Biochemist: The target is a chemotaxis protein from Bacillales, possibly a single domain: MIKDISSQTNILSLNAAIEAARVGEHGRGFAVVAEEVRRLASNVDGAIKKNLNVESITNGVTIVRNVTEKLQREVINNQTEISNTMEKFENIVG

Our starting minibinder is: SLERKLANAEGNLRSVEALIDLHKKFYKKYPDFYPEAEEIIKELKEDRKWLKDAIKRLKKMIANN

Modelled complex:
């Protein structure tokens, strides 16, 4: 019973990190996403060291996948911006 | 600015590396719950490679200005 409370606490911590990521998405750039990923990684490192039940594992995988998809969208946007900048500098310097 | 783009790329690189490690840890411990992990890790490693090259090029551009 007490061990189940510990597992639920870890899942609540992961959910809180996801909600923080969603709020930051509205007002911030890539730095906010990086901070959210770093905090998520730290929380999950603690959770993985424990024996999690099936529900906690499934929720953890879902959270990790959702944050990864958010980061990959930001990486695509960053790739476009950086490529455009490099192209402009080549035209000026070139 | 070039400095802002560099800082964003460096942050994204750290995030990509952290997620690669996290996906590997989850897959190692719970492989039956995470069959898509290897494909996701492969995608992240490609992102990592691109970001490292972009950071190198951005630093060169800043140094030359």
């Amino acid at each position: 019973m007490i061990k189940d409370i510990s597992s639920q606490t870890n899942i609540l911590s992961l959910n809180a990190a996801i909600e923080a990521a969603r709020v930051g998405e509205h007002g911030r750039g890539f730095a906010v996403v990086a901070e959210e990923v770093r905090r998520l990684a730290s929380n999950v490192d603690g959770a993985i060291k424990k024996n999690l039940n099936v529900e906690s594992i499934t929720n953890g995988v879902t959270i990790v996948r959702n944050v990864t998809e958010k980061l990959q969208r930001e990486v695509i946007n960053n790739q476009t911006e950086i490529s455009n900048t490099m192209e402009k500098f080549e035209n000026i310097v070139g | 600015s070039l400095e802002r783009k560099l800082a964003n790329a460096e942050g994204n690189l750290r995030s990509v590396e952290a997620l690669i490690d996290l996906h590997k840890k989850f897959y190692k411990k719970y492989p039956d719950f995470y069959p898509e992990a290897e494909e996701i890790i492969k995608e992240l490693k490609e992102d990592r490679k691109w970001l490292k090259d972009a950071i190198k090029r951005l630093k060169k551009m800043i140094a030359n200005n």

Where do they meet?

Structural biologist: The binder's two helices and their connecting loop lie along a largely hydrophobic, helical face of the target. All structures and binding changes here are computational predictions, not observations. Each round mutates the template, the best binder so far, which is replaced only when a variant is predicted to beat it.

Biochemist: In the binder's first helix, Ala9 grazes target Asn78 and Ile82, and Asn12 rests on target Val75. Would Ala9His + Asn12Trp improve on the template?

Structural biologist: No, a large setback is predicted, with no reliable placement of the binder. The bulky rings may crowd the interface, but neither can be blamed alone.

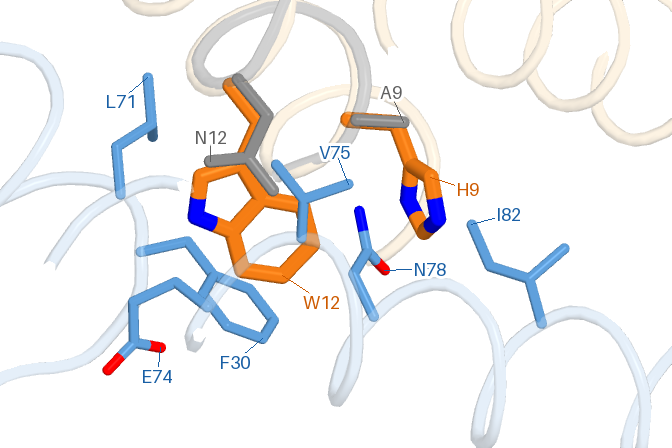
Ala9His + Asn12Trp overlaid on the template's pose, with old side chains gray, new ones orange and target residues, including Val75, Asn78 and Ile82, blue. In every panel, a dashed line is a polar contact in that particular model; the text follows the consensus of the predictions, so the two can differ.

Biochemist: Binder Leu19, midway along that helix, nestles against target Val37, Thr68 and Leu71. Leu19Ser: keep or toss?

Structural biologist: Toss; predicted binding worsens sharply, and the pose is uncertain. Small, polar serine probably leaves a hydrophobic hollow unfilled.

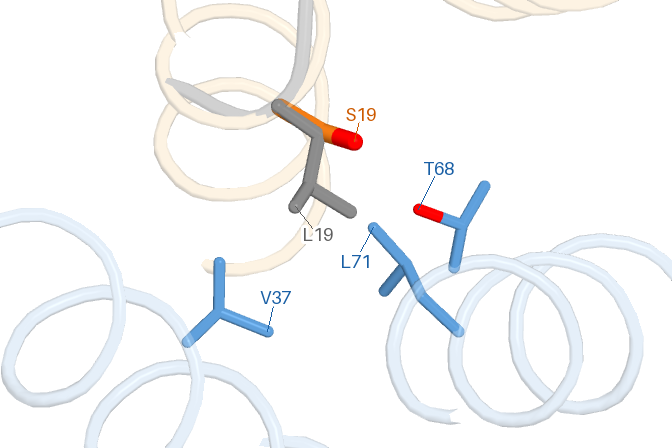
Leu19Ser overlaid on the template's pose, beside target Val37, Thr68 and Leu71.

Biochemist: Glu43, in the binder's second helix, hydrogen-bonds to target Gln72. Which way does binding move with Glu43Ala?

Structural biologist: It stays about flat in the prediction, so the template stands. Alanine only brushes that glutamine, suggesting the hydrogen bond adds little.

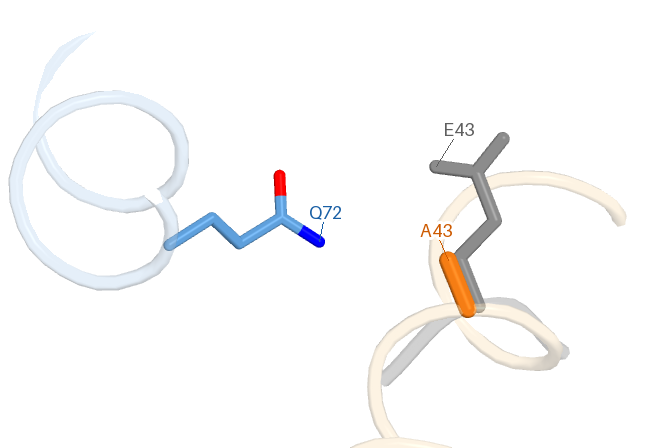
Glu43Ala beside target Gln72.

Biochemist: On the same helix, Glu36 lies against target Arg65 in a salt bridge, and Leu44 touches target Thr68 and Gln72. Would Glu36Tyr + Leu44Gln be an improvement?

Structural biologist: No, a major predicted setback, without a dependable pose. Losing the charge pair, making a greasy contact polar, or both could be responsible.

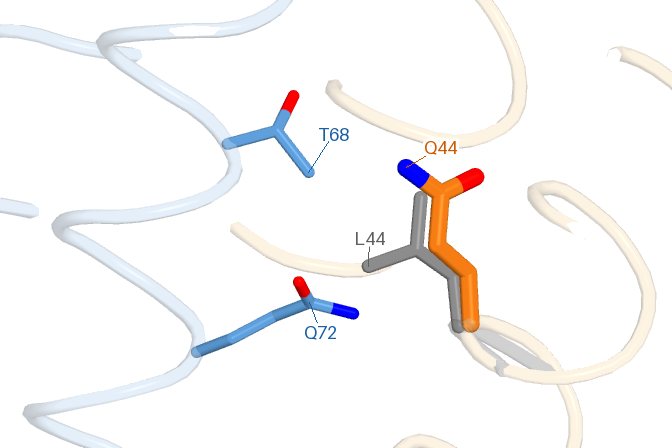
Leu44Gln overlaid on the template's pose, near target Thr68 and Gln72.

Biochemist: Binder Leu22, in the first helix, sits against target Ala41, Val44 and Val64. Do we keep Leu22Ala?

Structural biologist: Toss it; computed binding is far worse, and the binder's position is unresolved. Alanine's methyl group is probably too short to bridge those nonpolar side chains.

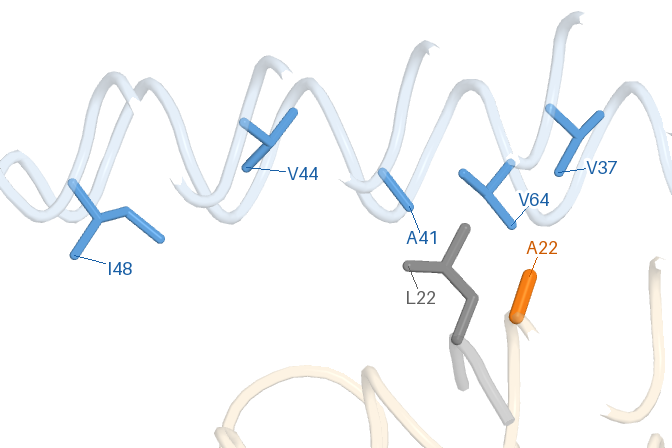
Leu22Ala among target Val37, Ala41, Val44, Ile48 and Val64.

Biochemist: Binder Arg57, late in the second helix, leans on target Met86. Where does Arg57Ile take binding?

Structural biologist: Downward, by prediction, with no trustworthy contacts to inspect. Arginine's long, flexible stem may reach the methionine where a shorter, branched side chain cannot.

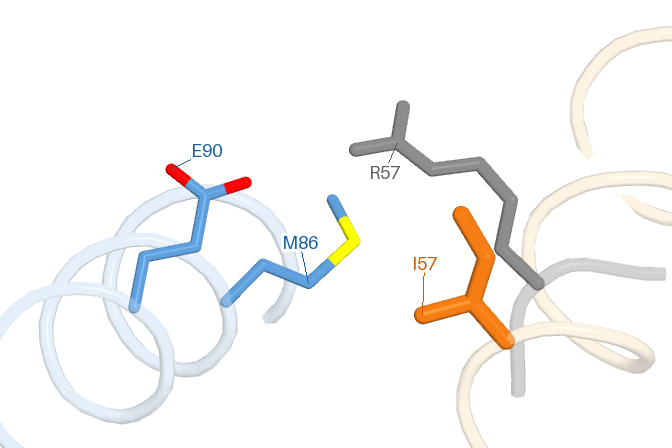
Arg57Ile near target Met86 and Glu90.

Biochemist: Next door, binder Leu58 contacts target Ile82. Would switching to Leu58Ile help?

Structural biologist: No, the model predicts a setback and cannot place the binder securely. Leucine and isoleucine are isomers, so the position of the branch may matter for packing or helix stability.

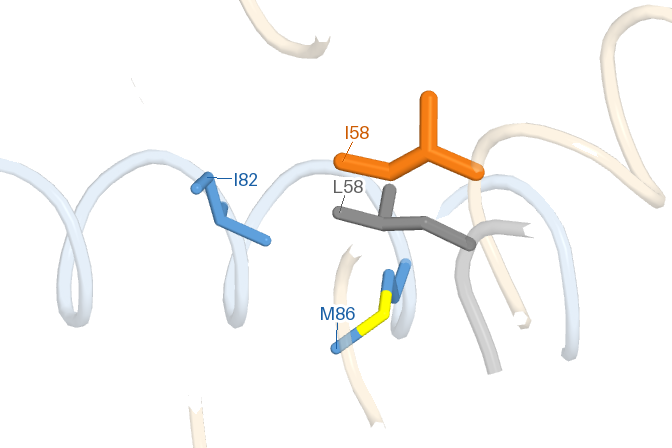
Leu58Ile beside target Ile82 and Met86.

Biochemist: Back to binder Glu36, which rests on target Arg65 and pairs with its charge. Glu36Asp: keep or toss?

Structural biologist: Either; predicted binding is essentially unaffected, so the template retains glutamate. Aspartate gives up the packing, and binder Glu43 loses its hydrogen bond to target Gln72, but the salt bridge survives. The negative charge may be enough here.

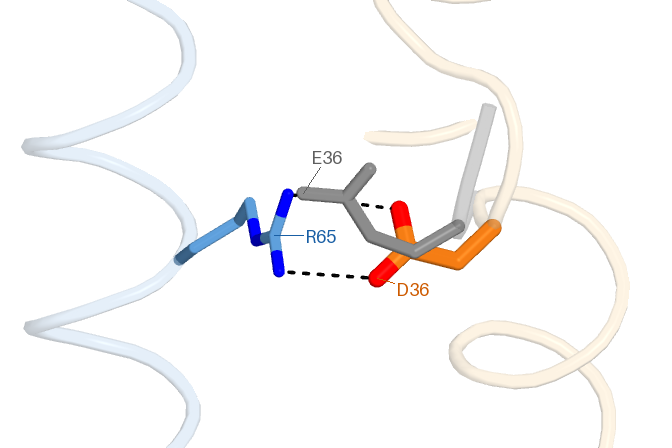
Glu36Asp beside target Arg65.

Biochemist: Binder Trp50, midway along the second helix, covers target Gln79 and Ile82. Which direction does binding go with Trp50Phe?

Structural biologist: Downward in the model. Phenylalanine touches the same residues, but its smaller ring probably buries less surface. The hydrogen bond from binder Glu43 also goes, though that seemed dispensable earlier.

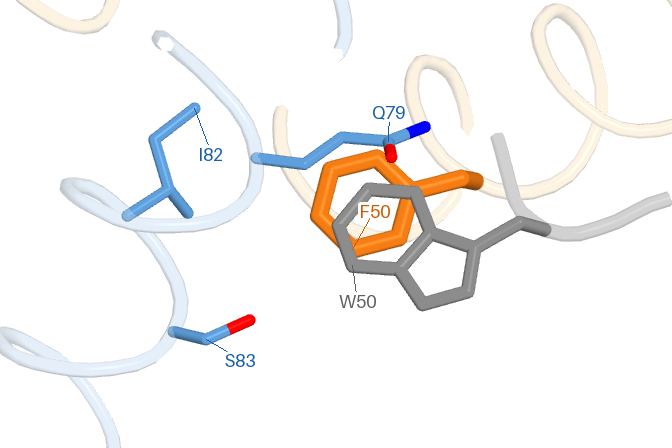
Trp50Phe with target Gln79, Ile82 and Ser83.

Biochemist: Binder Phe26, late in the first helix, meets target Val44, Ile48, Gly60, Val61 and Val64. Would Phe26Thr make a better template?

Structural biologist: No, it is a predicted setback, and the arrangement becomes doubtful. Threonine likely cannot span the broad hydrophobic patch under the ring.

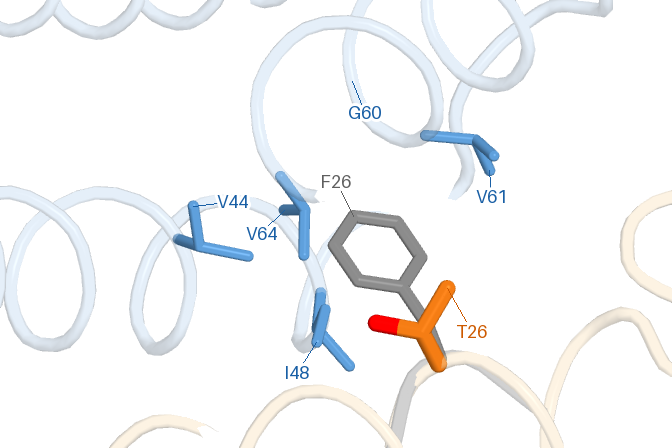
Phe26Thr overlaid on the template's pose, among target Val44, Ile48, Gly60, Val61 and Val64.

Biochemist: At the start of that helix, binder Leu2 only skims target Thr85 and Phe89. Is Leu2Ala one to keep?

Structural biologist: Toss it; modelled binding worsens, and no clear pose emerges. Such light contacts don't readily explain the loss.

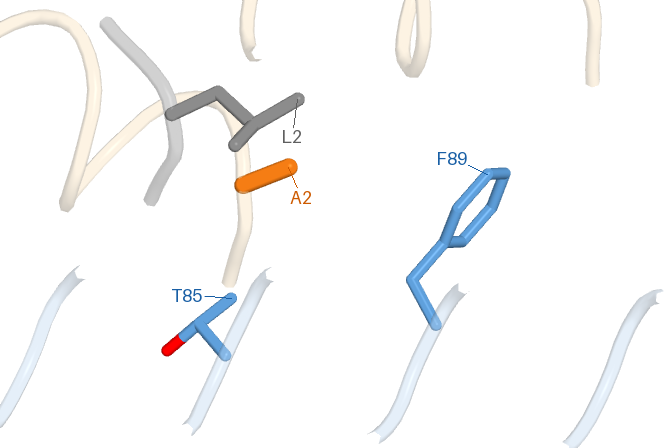
Leu2Ala near target Thr85 and Phe89.

Biochemist: Tyr30, in the binder's loop, lies on target Ile57, and binder Leu58 on target Ile82. How does binding move with Tyr30Thr + Leu58Lys?

Structural biologist: Steeply downward in the prediction, with the placement uncertain. One mutation removes a ring and the other brings a charge to a nonpolar contact. Either could hurt, and this round cannot separate them.

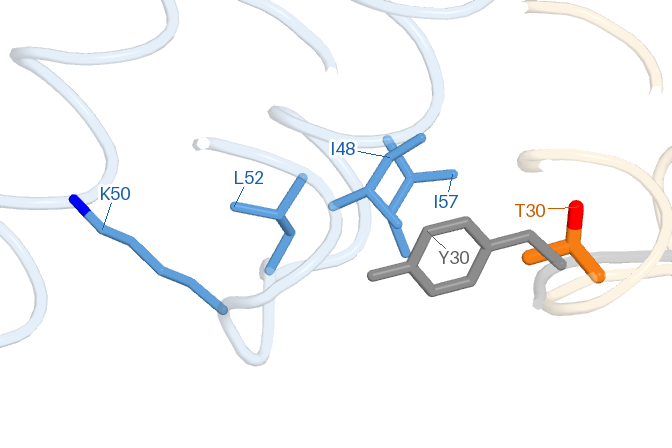
Tyr30Thr overlaid on the template's pose, near target Ile48, Lys50, Leu52 and Ile57.

Biochemist: Binder Lys25, in the first helix, forms a salt bridge with target Asp45. Would swapping to Lys25Glu improve our hit?

Structural biologist: No, it's predicted to be a lateral change, so the template stays. Glutamate finds no lasting partner, and binder Ser15, Leu22 and Phe26 lose some packing. Binder Lys29 takes over the bridge to target Asp45, which may compensate, although it also nears the like charge of target Lys49.

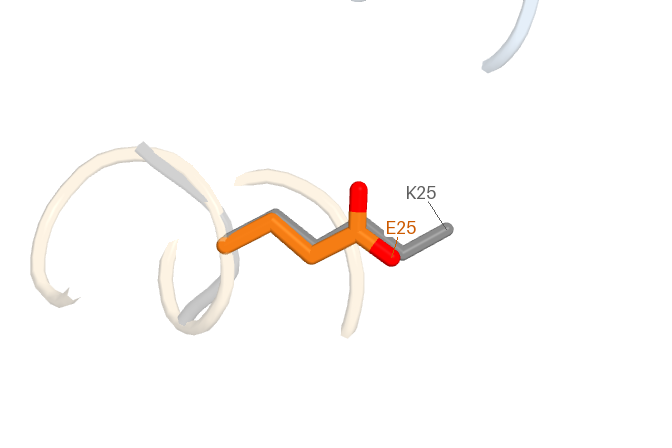
Lys25Glu with the old binder overlaid on the new pose, and no target residue near enough to draw.

Biochemist: Near the end of the second helix, binder Met61 sits on target Met86 and Phe89. Met61Asp: keep or toss?

Structural biologist: Toss; binding is expected to weaken, and the pose is unreliable. A short, charged side chain probably suits those oily neighbors poorly.

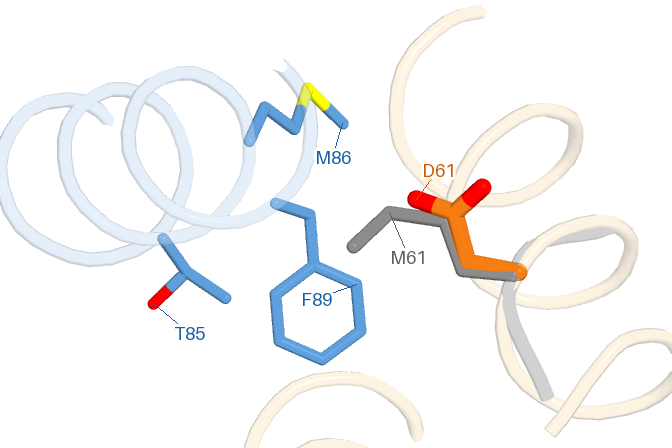
Met61Asp overlaid on the template's pose, beside target Thr85, Met86 and Phe89.

Biochemist: Asp47Tyr + Met61Phe changes that same methionine along with binder Asp47, which touches target Val75 from the middle of the second helix. Which way does binding go?

Structural biologist: Far downward, the model says, with no settled placement. Two added rings may be more than the interface can hold, but their separate effects are unknown.

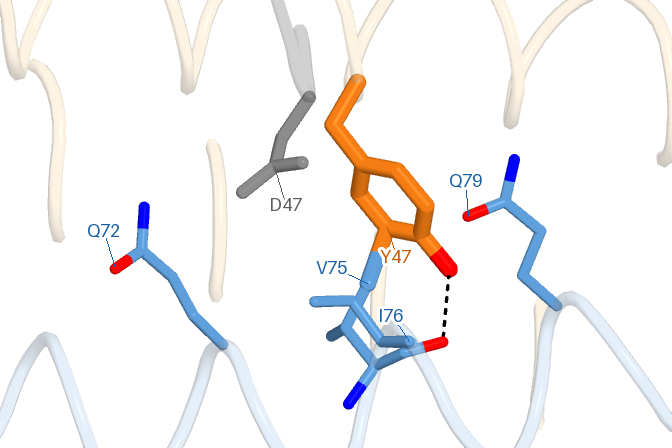
Asp47Tyr near target Gln72, Val75, Ile76 and Gln79.

Biochemist: Return to binder Leu19, between target Val37, Thr68 and Leu71. Would Leu19Tyr beat the template?

Structural biologist: No, it is a computed setback, with contacts too uncertain to read. Tyrosine costs less than serine did, perhaps because it retains nonpolar bulk, but the hollow seems better matched to leucine's size and shape.

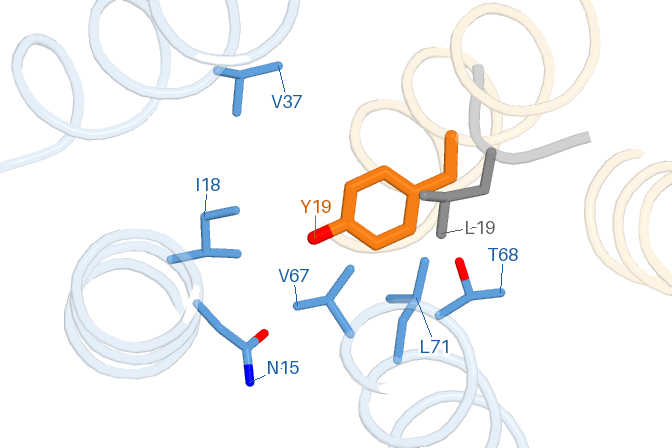
Leu19Tyr among target residues including Val37, Val67, Thr68 and Leu71.

Biochemist: Binder Asn8, early in the first helix, touches target Phe30. Do we keep or toss Asn8Leu?

Structural biologist: Keep; predicted binding improves, and this becomes the template. Leucine still meets Phe30 and also reaches target His26, Asn78 and Ile82, probably filling that space better than a polar amide. Nearby contacts shift too: binder Asn12 moves from target Val75 to Asn78, and binder Ser15 leaves target Leu71 and hydrogen-bonds to the backbone of Phe30.

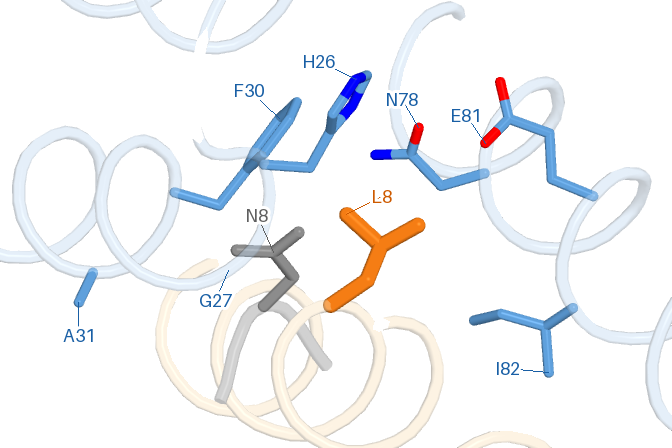
Asn8Leu among target residues including His26, Phe30, Asn78 and Ile82.

Biochemist: In that helix, binder Lys5 now lies against target Glu81, Ile82 and Thr85, with a salt bridge to Glu81, while binder Ser15 has its new hydrogen bond. Where does Lys5Ile + Ser15Thr take binding?

Structural biologist: Upward, by prediction, so both join the template. Isoleucine touches the same residues without the salt bridge, while threonine keeps the hydrogen bond and also contacts target Leu71. Added nonpolar packing may outweigh the lost charge pair, but neither mutation can take the credit alone.

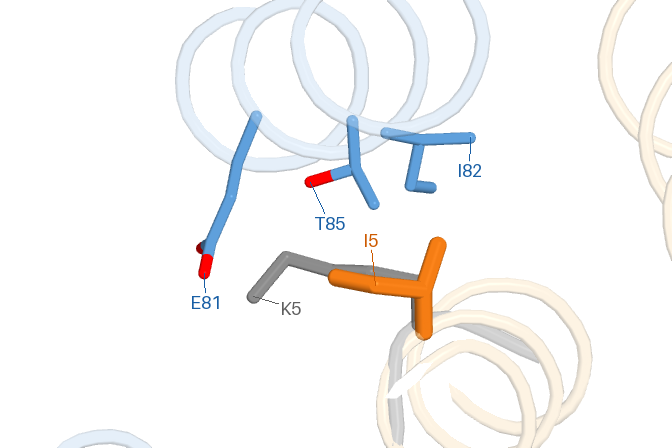
Lys5Ile beside target Glu81, Ile82 and Thr85.

Biochemist: Farther along, binder His23 rests on target Val64 and Thr68 and hydrogen-bonds to the latter. Would His23Asp improve on this template?

Structural biologist: Yes, a predicted improvement, and it is carried forward. Aspartate leaves Val64 but keeps both the contact and the hydrogen bond with Thr68. Binder Leu22 now reaches target Val37 and binder Phe26 reaches target Asp45, while binder Thr15 loses target Leu71. The smaller side chain may let the helix settle more favorably, though the contacts don't establish that.

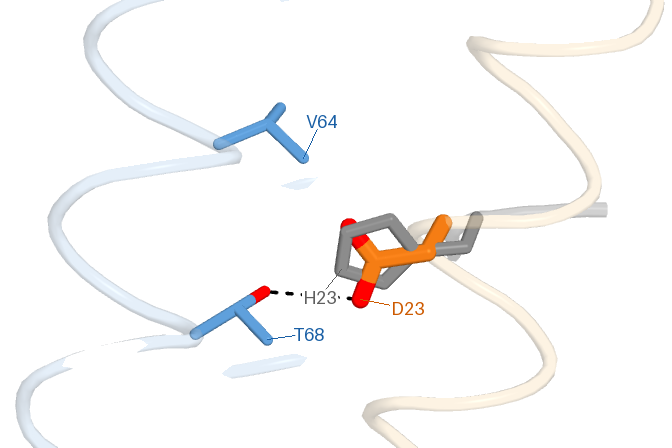
His23Asp beside target Val64 and Thr68.

Biochemist: Which design comes out best overall?

Structural biologist: The one carrying Lys5Ile + Asn8Leu + Ser15Thr + His23Asp. It is predicted to bind far better than the start, with a confidently modelled interface: SLERILALAEGNLRTVEALIDLDKKFYKKYPDFYPEAEEIIKELKEDRKWLKDAIKRLKKMIANN

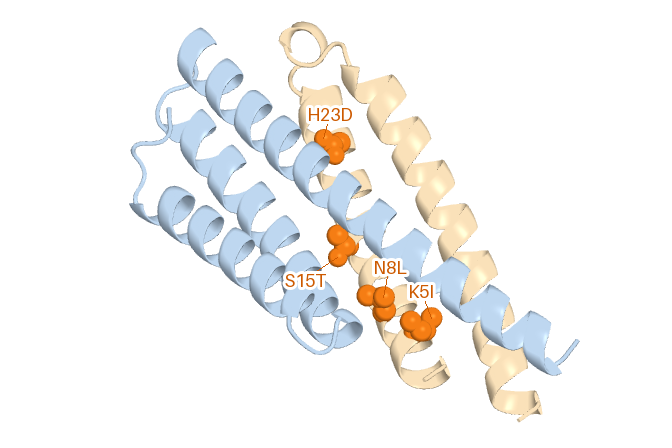
The whole final complex, with the target pale blue, the binder pale orange and the side chains that differ from the start as orange spheres.

Biochemist: So what does this target want from a binder?

Structural biologist: The predictions favor a long, closely fitted hydrophobic stripe. On the binder's first helix, Leu19, Leu22 and Phe26 cover the surface around target Val37, Val44, Val64 and Leu71, and Leu8 fits between target Phe30 and Ile82. On the second, they favor the large ring of Trp50 over target Ile82, with Arg57, Leu58 and Met61 around target Met86. Binder Leu2 is worth retaining too.

They also favor aspartate at binder position 23, hydrogen-bonded to target Thr68, and Ile5 with Thr15 as a pair. The polar edges look more forgiving, since binder Lys25, Glu36 and Glu43 each accept a mutation with little predicted effect. What the predictions disfavor is shrinking the hydrophobic anchors, making them polar or charged, or changing their shape, as with tyrosine at 19 or isoleucine at 58.